Fitting a minibinder to a GST N-terminal domain-containing protein

A site that mixes oily side chains with charged groups and exposed loop backbone poses a chemical problem: a binder must cover the nonpolar surface while replacing the hydrogen bonds that polar groups would otherwise make with water. The target here, a GST N-terminal domain-containing protein from Gammaproteobacteria, presented such a site. All structures and binding effects described were computed rather than measured.

Target sequence: MELKLVSFAICPFVQRSVILLREKQIDHEIEYIDLNDPPDWFLQLSPTGKVPLLLIDGATLFESSVILTFLDESFPPGFQPADTLRRARHRSWIEYGSTLLMAQHAMATASDEDTFIEKKHLLEEDIARLSEPLSEGLFANPDEFSLVDAAIAPLFMRLQHLADINQQAVVKIPDPVRHWSERLLQRAAVEQSVVTDFADRYRAFLVSNKSWLCVADGSGN

Starting binder, 92 residues: SESAERAERFASLKRAMGEIFSELYGSLQMSDSREGERLRLAMFAAYKALKSGDLDAAARAYAEMQEAFRIYYESADPSKRRFLEEFLEILR

This is the structural model for those sequences.
């Protein structure tokens, strides 16, 4: 089965699939394209013009959560619960993780202080809602890897990069979520799920979007 | 002639699309609004129509792109509007 992922270098959604494939030790090809000048073959293959795409055995698959669950089911070991209700609950929280990724993007690219503060507070409230499934032991168990981990790790990585840029934490998160973040960011599959110059590219992306966090007087002196 | 006018319109649309596709289309991949998604799909349709060489389809897609941009710009919060101001030439 030939596997090729298509996305752009700082895309958090394709990163989910890269984390999963690395955890499974599955060889894969990833092609990063310039979405501001999309190649002709992408325009012909993509139904919606969106990334990520998975190209597999002449088929095209899209939507990051669909790609993630397909890869998990196609390549052992499986990281979804066997119980159908528990598996459905994991998938619900994967979709919620998608909304968190979008909310983080909105905060990170806010170009004025008032908008940034508003988006930050909304993201903090949304992140705090993770406390309930964590307290139930639904996912984020230290002794196992799950698809929810792959789906959420890109959020934690970007929050860490923002903290590095800001020279202090940007969002407040509950201790159980922070501990989950710390564990995930230590995994080799997560660290290696992005291009080697990701930090520079992410900063450049934020600057090009006029991010308030990247204002030149980021006075960490 | 009508043929020469159509060719000039095509070239004009192609130049406009090149300028607009710079950073705008990629930024819309992460849009969390219905208006942003409408614009993204309109831009995708316009690019495909230009590649097909169907000038009438390209002109229609570009007009939809202009309308979608106007709506998105008007609905955007101040932060997003500031970013979008770099692309106001799309409305011309």
């Amino acid at each position: 089965m030939e596997l090729k992922l298509v996305s752009f270098a700082i895309c958090p959604f394709v990163q989910r699939s890269v984390i999963l494939l690395r955890e499974k030790q599955i060889d894969h090809e990833i092609e990063y394209i310039d979405l501001n000048d999309p190649p002709d073959w992408f325009l012909q293959l993509s139904p919606t013009g969106k990334v990520p795409l998975l190209l597999i055995d002449g088929a095209t698959l899209f939507e990051s959560s669909v790609i993630l669950t397909f890869l998990d089911e196609s390549f052992p070991p499986g990281f979804q619960p066997a119980d159908t209700l528990r598996r459905a609950r994991h998938r619900s929280w994967i979709e919620y993780g998608s909304t968190l990724l979008m909310a983080q993007h909105a905060m990170a690219t806010a170009s004025d202080e008032d908008t940034f503060i508003e988006k930050k507070h909304l993201l903090e409230e949304d992140i705090a809602r993770l406390s309930e499934p964590l307290s139930e032991g639904l996912f984020a168990n230290p002794d196992e890897f799950s698809l929810v981990d792959a789906a959420i790790a890109p959020l934690f990585m970007r929050l860490q990069h923002l903290a590095d840029i800001n020279q202090q934490a940007v969002v407040k998160i509950p201790d159980p979520v922070r501990h989950w973040s710390e564990r995930l960011l230590q995994r080799a599959a997560v660290e290696q799920s992005v291009v080697t110059d990701f930090a520079d590219r992410y900063r450049a992306f934020l600057v090009s979007n006029k991010s308030w966090l990247c204002v030149a007087d980021g006075s960490g002196n | 002639s009508e043929s020469a006018e159509r060719a000039e319109r095509f070239a004009s649309l192609k130049r406009a699309m090149g300028e607009i596709f710079s950073e705008l289309y990629g930024s819309l991949q992460m849009s969390d609004s219905r208006e942003g998604e409408r614009l993204r799909l309109a831009m995708f349709a316009a690019y495909k129509a230009l590649k097909s060489g169907d000038l009438d389809a390209a002109a229609r897609a570009y007009a939809e792109m202009q309308e979608a941009f106007r709506i998105y710009y008007e609905s955007a919060d101040p932060s997003k509007r500031r970013f979008l101001e770099e692309f106001l030439e799309i409305l011309r």

Each step mutated the template, meaning the best design so far. Residues belong to the binder unless identified as the target's.

The first step put asparagine in place of Phe21, a loop residue resting on target Pro38, and phenylalanine in place of Tyr25, which hydrogen-bonded from helix 2 to the backbone of target Gly49. In this variant, the binder's predicted hold was stronger, and it became the template. Asn21 bonded to the backbone of target Leu35 and Asn36, while Phe25 lay against target Leu35 and Gly49. Either the polar pairing or the nonpolar packing could have supplied the gain.

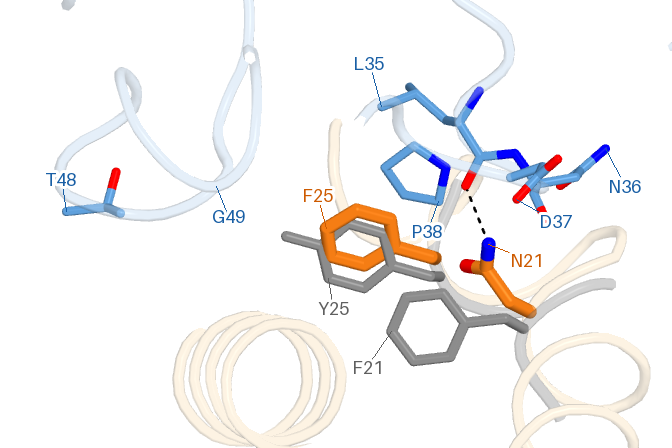
Asparagine in place of Phe21 and phenylalanine in place of Tyr25, with old side chains gray, new ones orange and target residues, including Leu35, Asn36 and Gly49, blue. The close-ups each come from a single predicted structure, whose polar contacts are dashed; the description keeps to bonds found in a majority of the models.

Next came glutamate in place of Asp77, a loop residue salt-bridged to target Lys119. With this mutation, the computed affinity stayed where it was, and the template was kept. The longer acid formed the same bridge, apparently adding nothing.

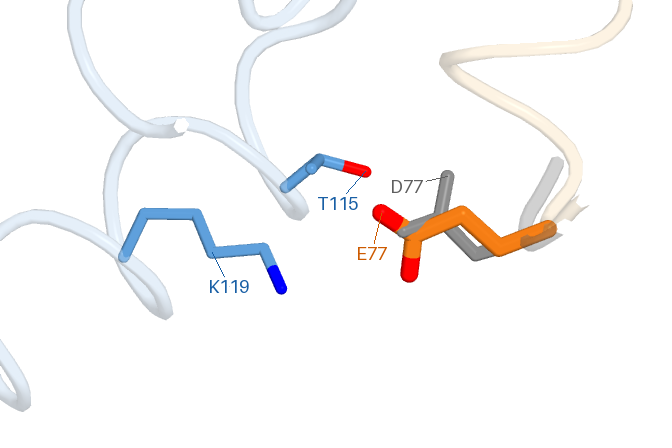
Glutamate in place of Asp77, near target Thr115 and Lys119.

The third step put glutamine in place of Ser27, which grazed target Asn209 from helix 2. Set against the template, the variant was indistinguishable in predicted binding and was dropped. Gln27 only brushed target His105, Thr109 and Asn209, probably too lightly to matter.

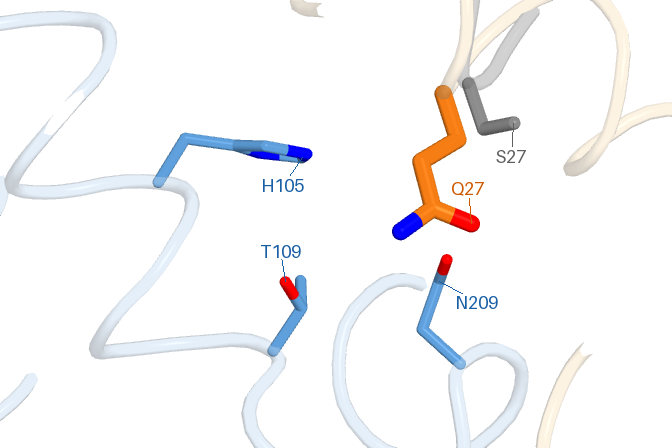
Glutamine in place of Ser27, near target His105, Thr109 and Asn209.

The fourth step put isoleucine in place of Gly26, a helix 2 residue that scarcely reached target Leu35. The modelled hold was stronger, and the mutation joined the template. Ile26 settled against target Phe8 and Leu35, suggesting that it covered nonpolar surface that glycine had left open. Replacing flexible glycine may also have steadied the helix.

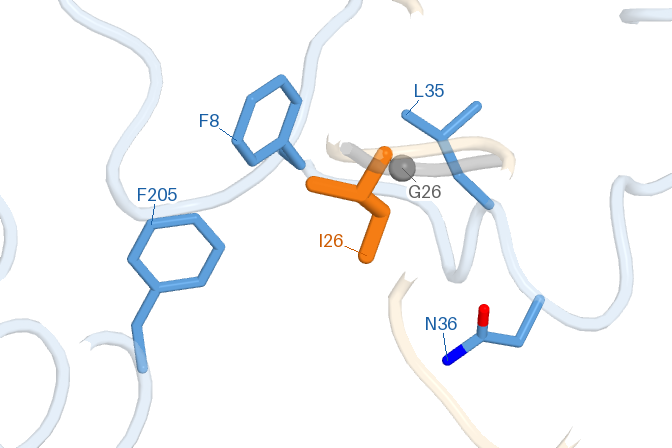
Isoleucine in place of Gly26, near target Phe8, Leu35 and Phe205.

The fifth step combined asparagine in place of Gln29 with alanine in place of Phe44. From helix 2, Gln29 had bonded to the backbone of target Gly49 and Val51; from helix 3, Phe44 had covered target Leu43, Ser46, Thr48 and Gly49. Predicted affinity fell sharply, and both mutations were discarded. Asn29 kept the bond to target Val51 but not Gly49, and Ala44 hardly reached target Leu43. Both side chains seemed too short, though their effects could not be separated.

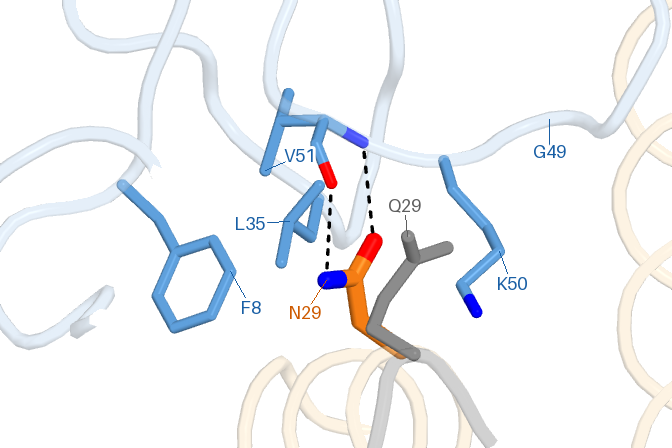
Asparagine in place of Gln29, near target Phe8, Gly49, Lys50 and Val51.

The sixth step put leucine in place of Tyr47, which leaned from helix 3 on target Asn36, Pro38 and Leu43, and alanine in place of Ser79, which bonded from helix 5 to target Ser111. Computed binding matched that of the template, which was retained. Leu47 still touched target Pro38, and Ala79 kept a backbone bond to target Ser111 while packing against target Asp112. Neither the aromatic ring nor the serine hydroxyl appeared essential.

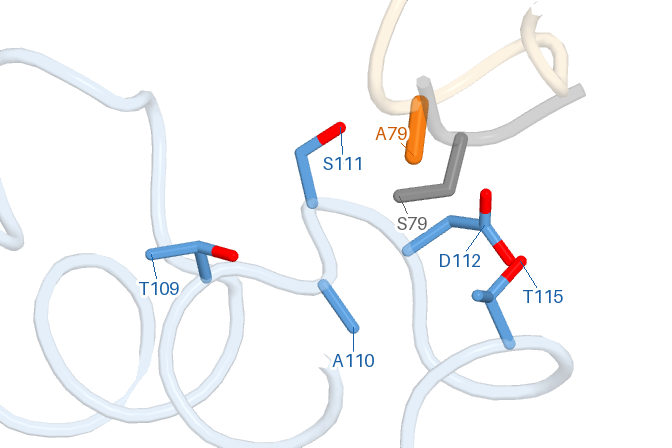
Alanine in place of Ser79, near target Ser111, Asp112 and Thr115.

Then came tryptophan in place of Lys51, a helix 3 residue salt-bridged to target Asp37 and Asp40, with asparagine in place of Ser79, the partner of target Ser111. The predicted hold was much weaker, and the variant was rejected. Trp51 lay on target Asp40, Leu43 and Gln44 but offered no charge, while Asn79 bonded to target Thr115 instead of Ser111. Either loss might explain the decline.

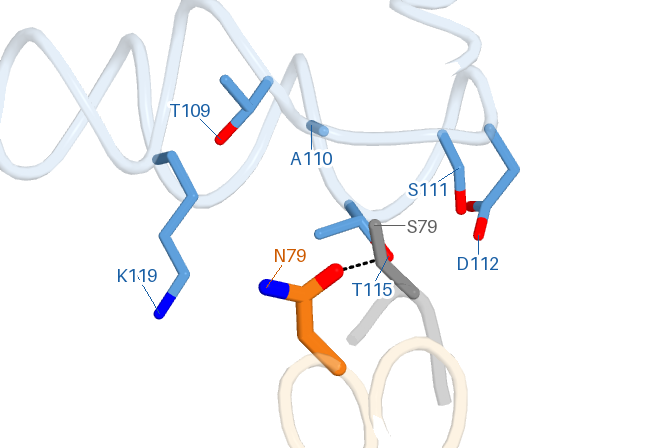
Asparagine in place of Ser79, near target Ser111 and Thr115.

The eighth step paired leucine in place of Arg40, which bonded from helix 3 to the backbone of target Thr48, with isoleucine in place of Ser79, beside target Ser111. Modelled affinity fell steeply, so the template stood. Leu40 touched target Gly49 and Lys50, and Ile79 touched target Thr115. This packing apparently could not repay the hydrogen bonds lost at both positions.

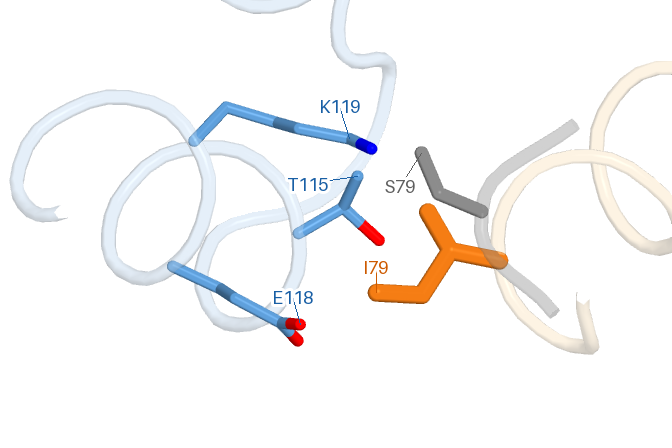
Isoleucine in place of Ser79, with the old binder overlaid on the new pose, near target Thr115, Glu118 and Lys119.

The ninth step put aspartate in place of Glu23, which touched target Phe205 and bonded to target Ser208 from helix 2, and isoleucine in place of Leu41, which met target Thr48 from helix 3. Predicted binding was indistinguishable from the template's, and neither was kept. Both new residues preserved those contacts, as might be expected of similar side chains.

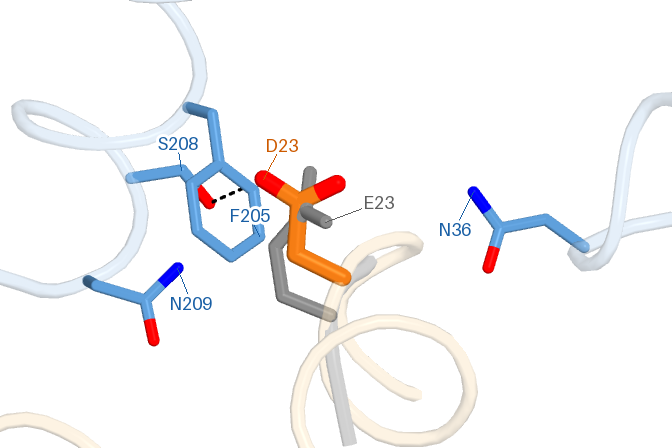
Aspartate in place of Glu23, near target Phe205 and Ser208.

The tenth step put glutamine in place of Met30, which nestled from helix 2 against target Pro12, Phe13 and His105, and leucine in place of Asp77, the partner of target Lys119. The computed hold was weaker, and the pair was dropped. Gln30 stayed in the same patch and bonded to target His105, while Leu77 made no lasting contact. A polar amide may have suited that largely nonpolar patch poorly, although the mutation at 77 could also have contributed.

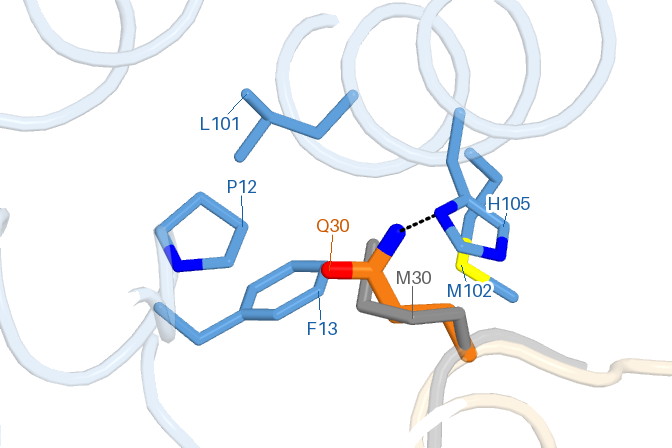
Glutamine in place of Met30, near target Pro12, Phe13 and His105.

The next step put methionine in place of Tyr47, beside target Asn36, Pro38 and Leu43. Predicted affinity did not move, and neither did the template. Met47 still reached target Pro38 and Leu43, so a flexible nonpolar chain seemed able to stand in for the ring.

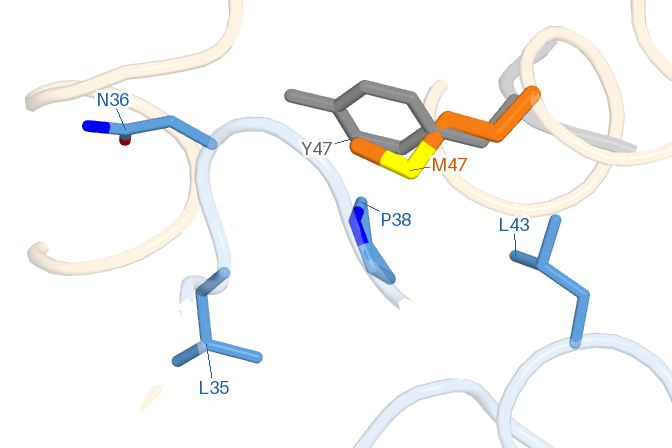
Methionine in place of Tyr47, near target Pro38 and Leu43.

The twelfth step combined lysine in place of Arg40, the partner of target Thr48, with valine in place of Tyr47, over target Asn36, Pro38 and Leu43. Against the template, modelled binding was inferior, and the variant was set aside. Lys40 had no stable contact, and Val47 touched only target Pro38. Leucine at 47 had been tolerated with similarly reduced contact, which cast suspicion on the loss of arginine without isolating it.

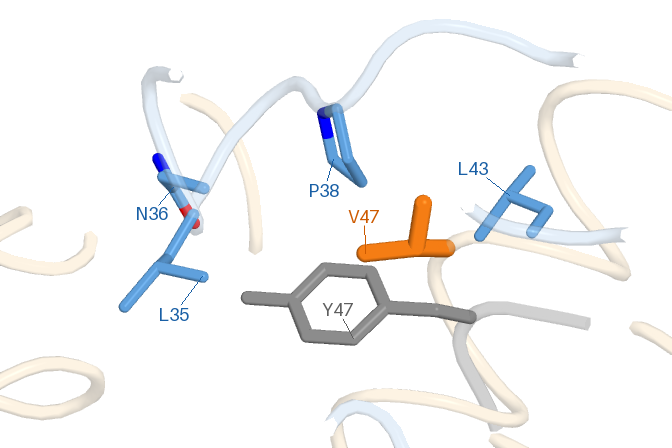
Valine in place of Tyr47, near target Asn36, Pro38 and Leu43.

The thirteenth step put arginine in place of Glu23, bonded to target Ser208, and leucine in place of Phe44, spread over target Leu43 and the following loop. The predicted hold was far weaker, and both were discarded. Arg23 touched target Ser208 without bonding, and Leu44 reached only target Gly49. As in the fifth step, removing the broad ring may have been costly, but again it did not change alone.

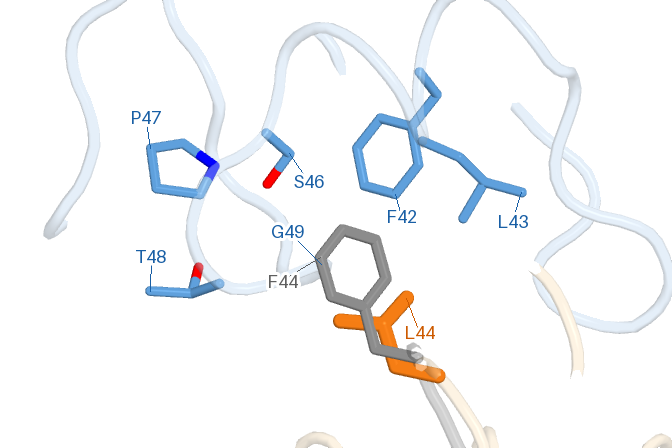
Leucine in place of Phe44, near target Leu43, Ser46, Thr48 and Gly49.

The fourteenth step put serine in place of Glu23, beside target Phe205 and Ser208, and glutamine in place of Tyr47, beside target Asn36, Pro38 and Leu43. Computed affinity rose, and the variant became the template. Ser23 kept the bond to target Ser208, while Gln47 touched target Pro38 and bonded to the backbone of target Leu35. Elsewhere, Glu86 gained a salt bridge to target Lys210 and Asp77 lost its own. The new backbone bond plausibly helped, though neither mutation could take sole credit.

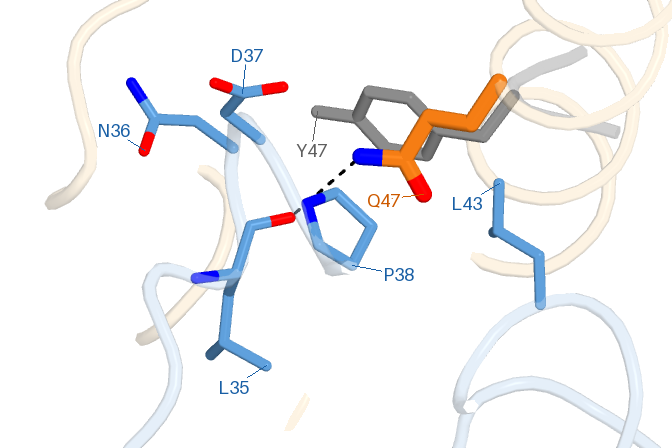
Glutamine in place of Tyr47, near target Leu35 and Pro38.

Next came valine in place of Leu41, which rested on target Thr48. Predicted binding could not be told from the template's, and leucine stayed. Val41 made no persistent contact, suggesting that this packing contributed little.

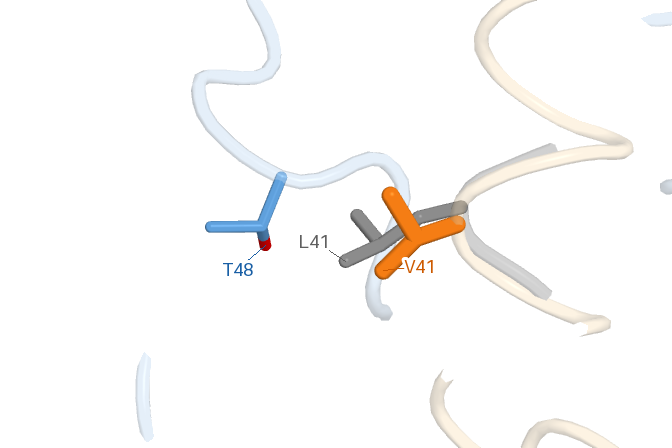
Valine in place of Leu41, near target Thr48.

The sixteenth step put glutamate in place of Asp32, a loop residue against target Met102, and isoleucine in place of Lys48, which met target Leu43 from helix 3. The modelled hold was unchanged, and the template remained. Each new side chain kept the same partner, probably an even exchange.

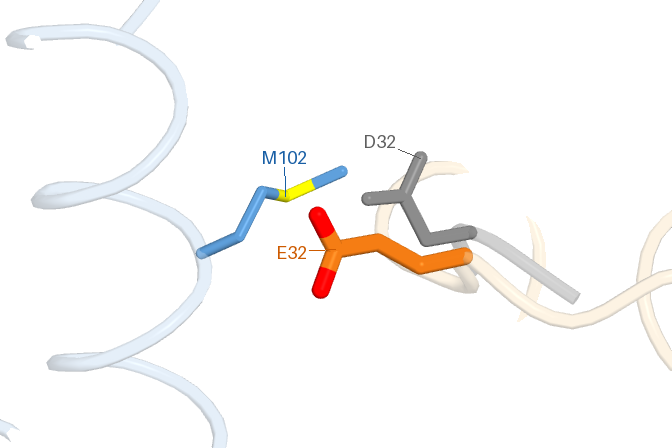
Glutamate in place of Asp32, near target Met102.

The best design was therefore the template from the fourteenth step. It carried Asn21, Ser23, Phe25, Ile26 and Gln47, had a confidently modelled interface, and was predicted to bind far better than the starting binder.

Final sequence: SESAERAERFASLKRAMGEINSSLFISLQMSDSREGERLRLAMFAAQKALKSGDLDAAARAYAEMQEAFRIYYESADPSKRRFLEEFLEILR

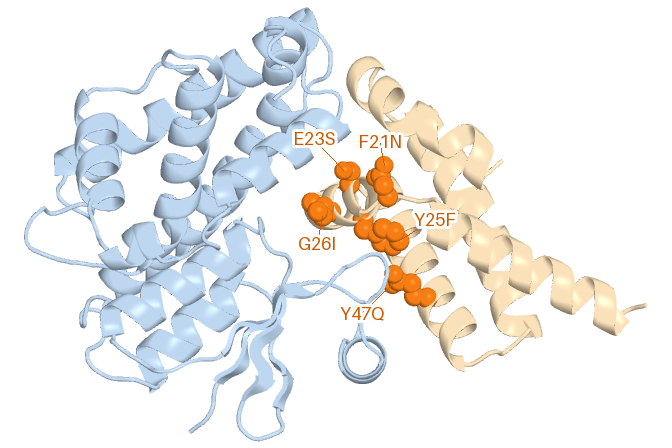
The final complex, with the target pale blue, the binder pale orange and side chains that differ from the start as orange spheres.

The predictions favored an interface carried by helices 2 and 3, with nonpolar packing next to hydrogen bonds to the target's backbone. Phe25, Ile26 and Met30 covered target Leu35, Phe8, Phe205, Pro12 and Phe13, and the broad ring of Phe44 spanned target Leu43 and its adjoining loop. Amides at 21, 29 and 47 and arginine at 40 suited the exposed backbone, serine at 23 suited target Ser208, and lysine at 51 complemented target Asp40. At 79, a small residue kept contact with target Ser111. Of the gains, only that from Ile26 was isolated.

The predictions disfavored variants that shortened Gln29, shrank Phe44, replaced Arg40, made position 30 polar, removed the charge at 51, enlarged Ser79 or put arginine at 23, although each warning rested on paired mutations. The changes tried at 27, 32, 41 and 48 made little predicted difference.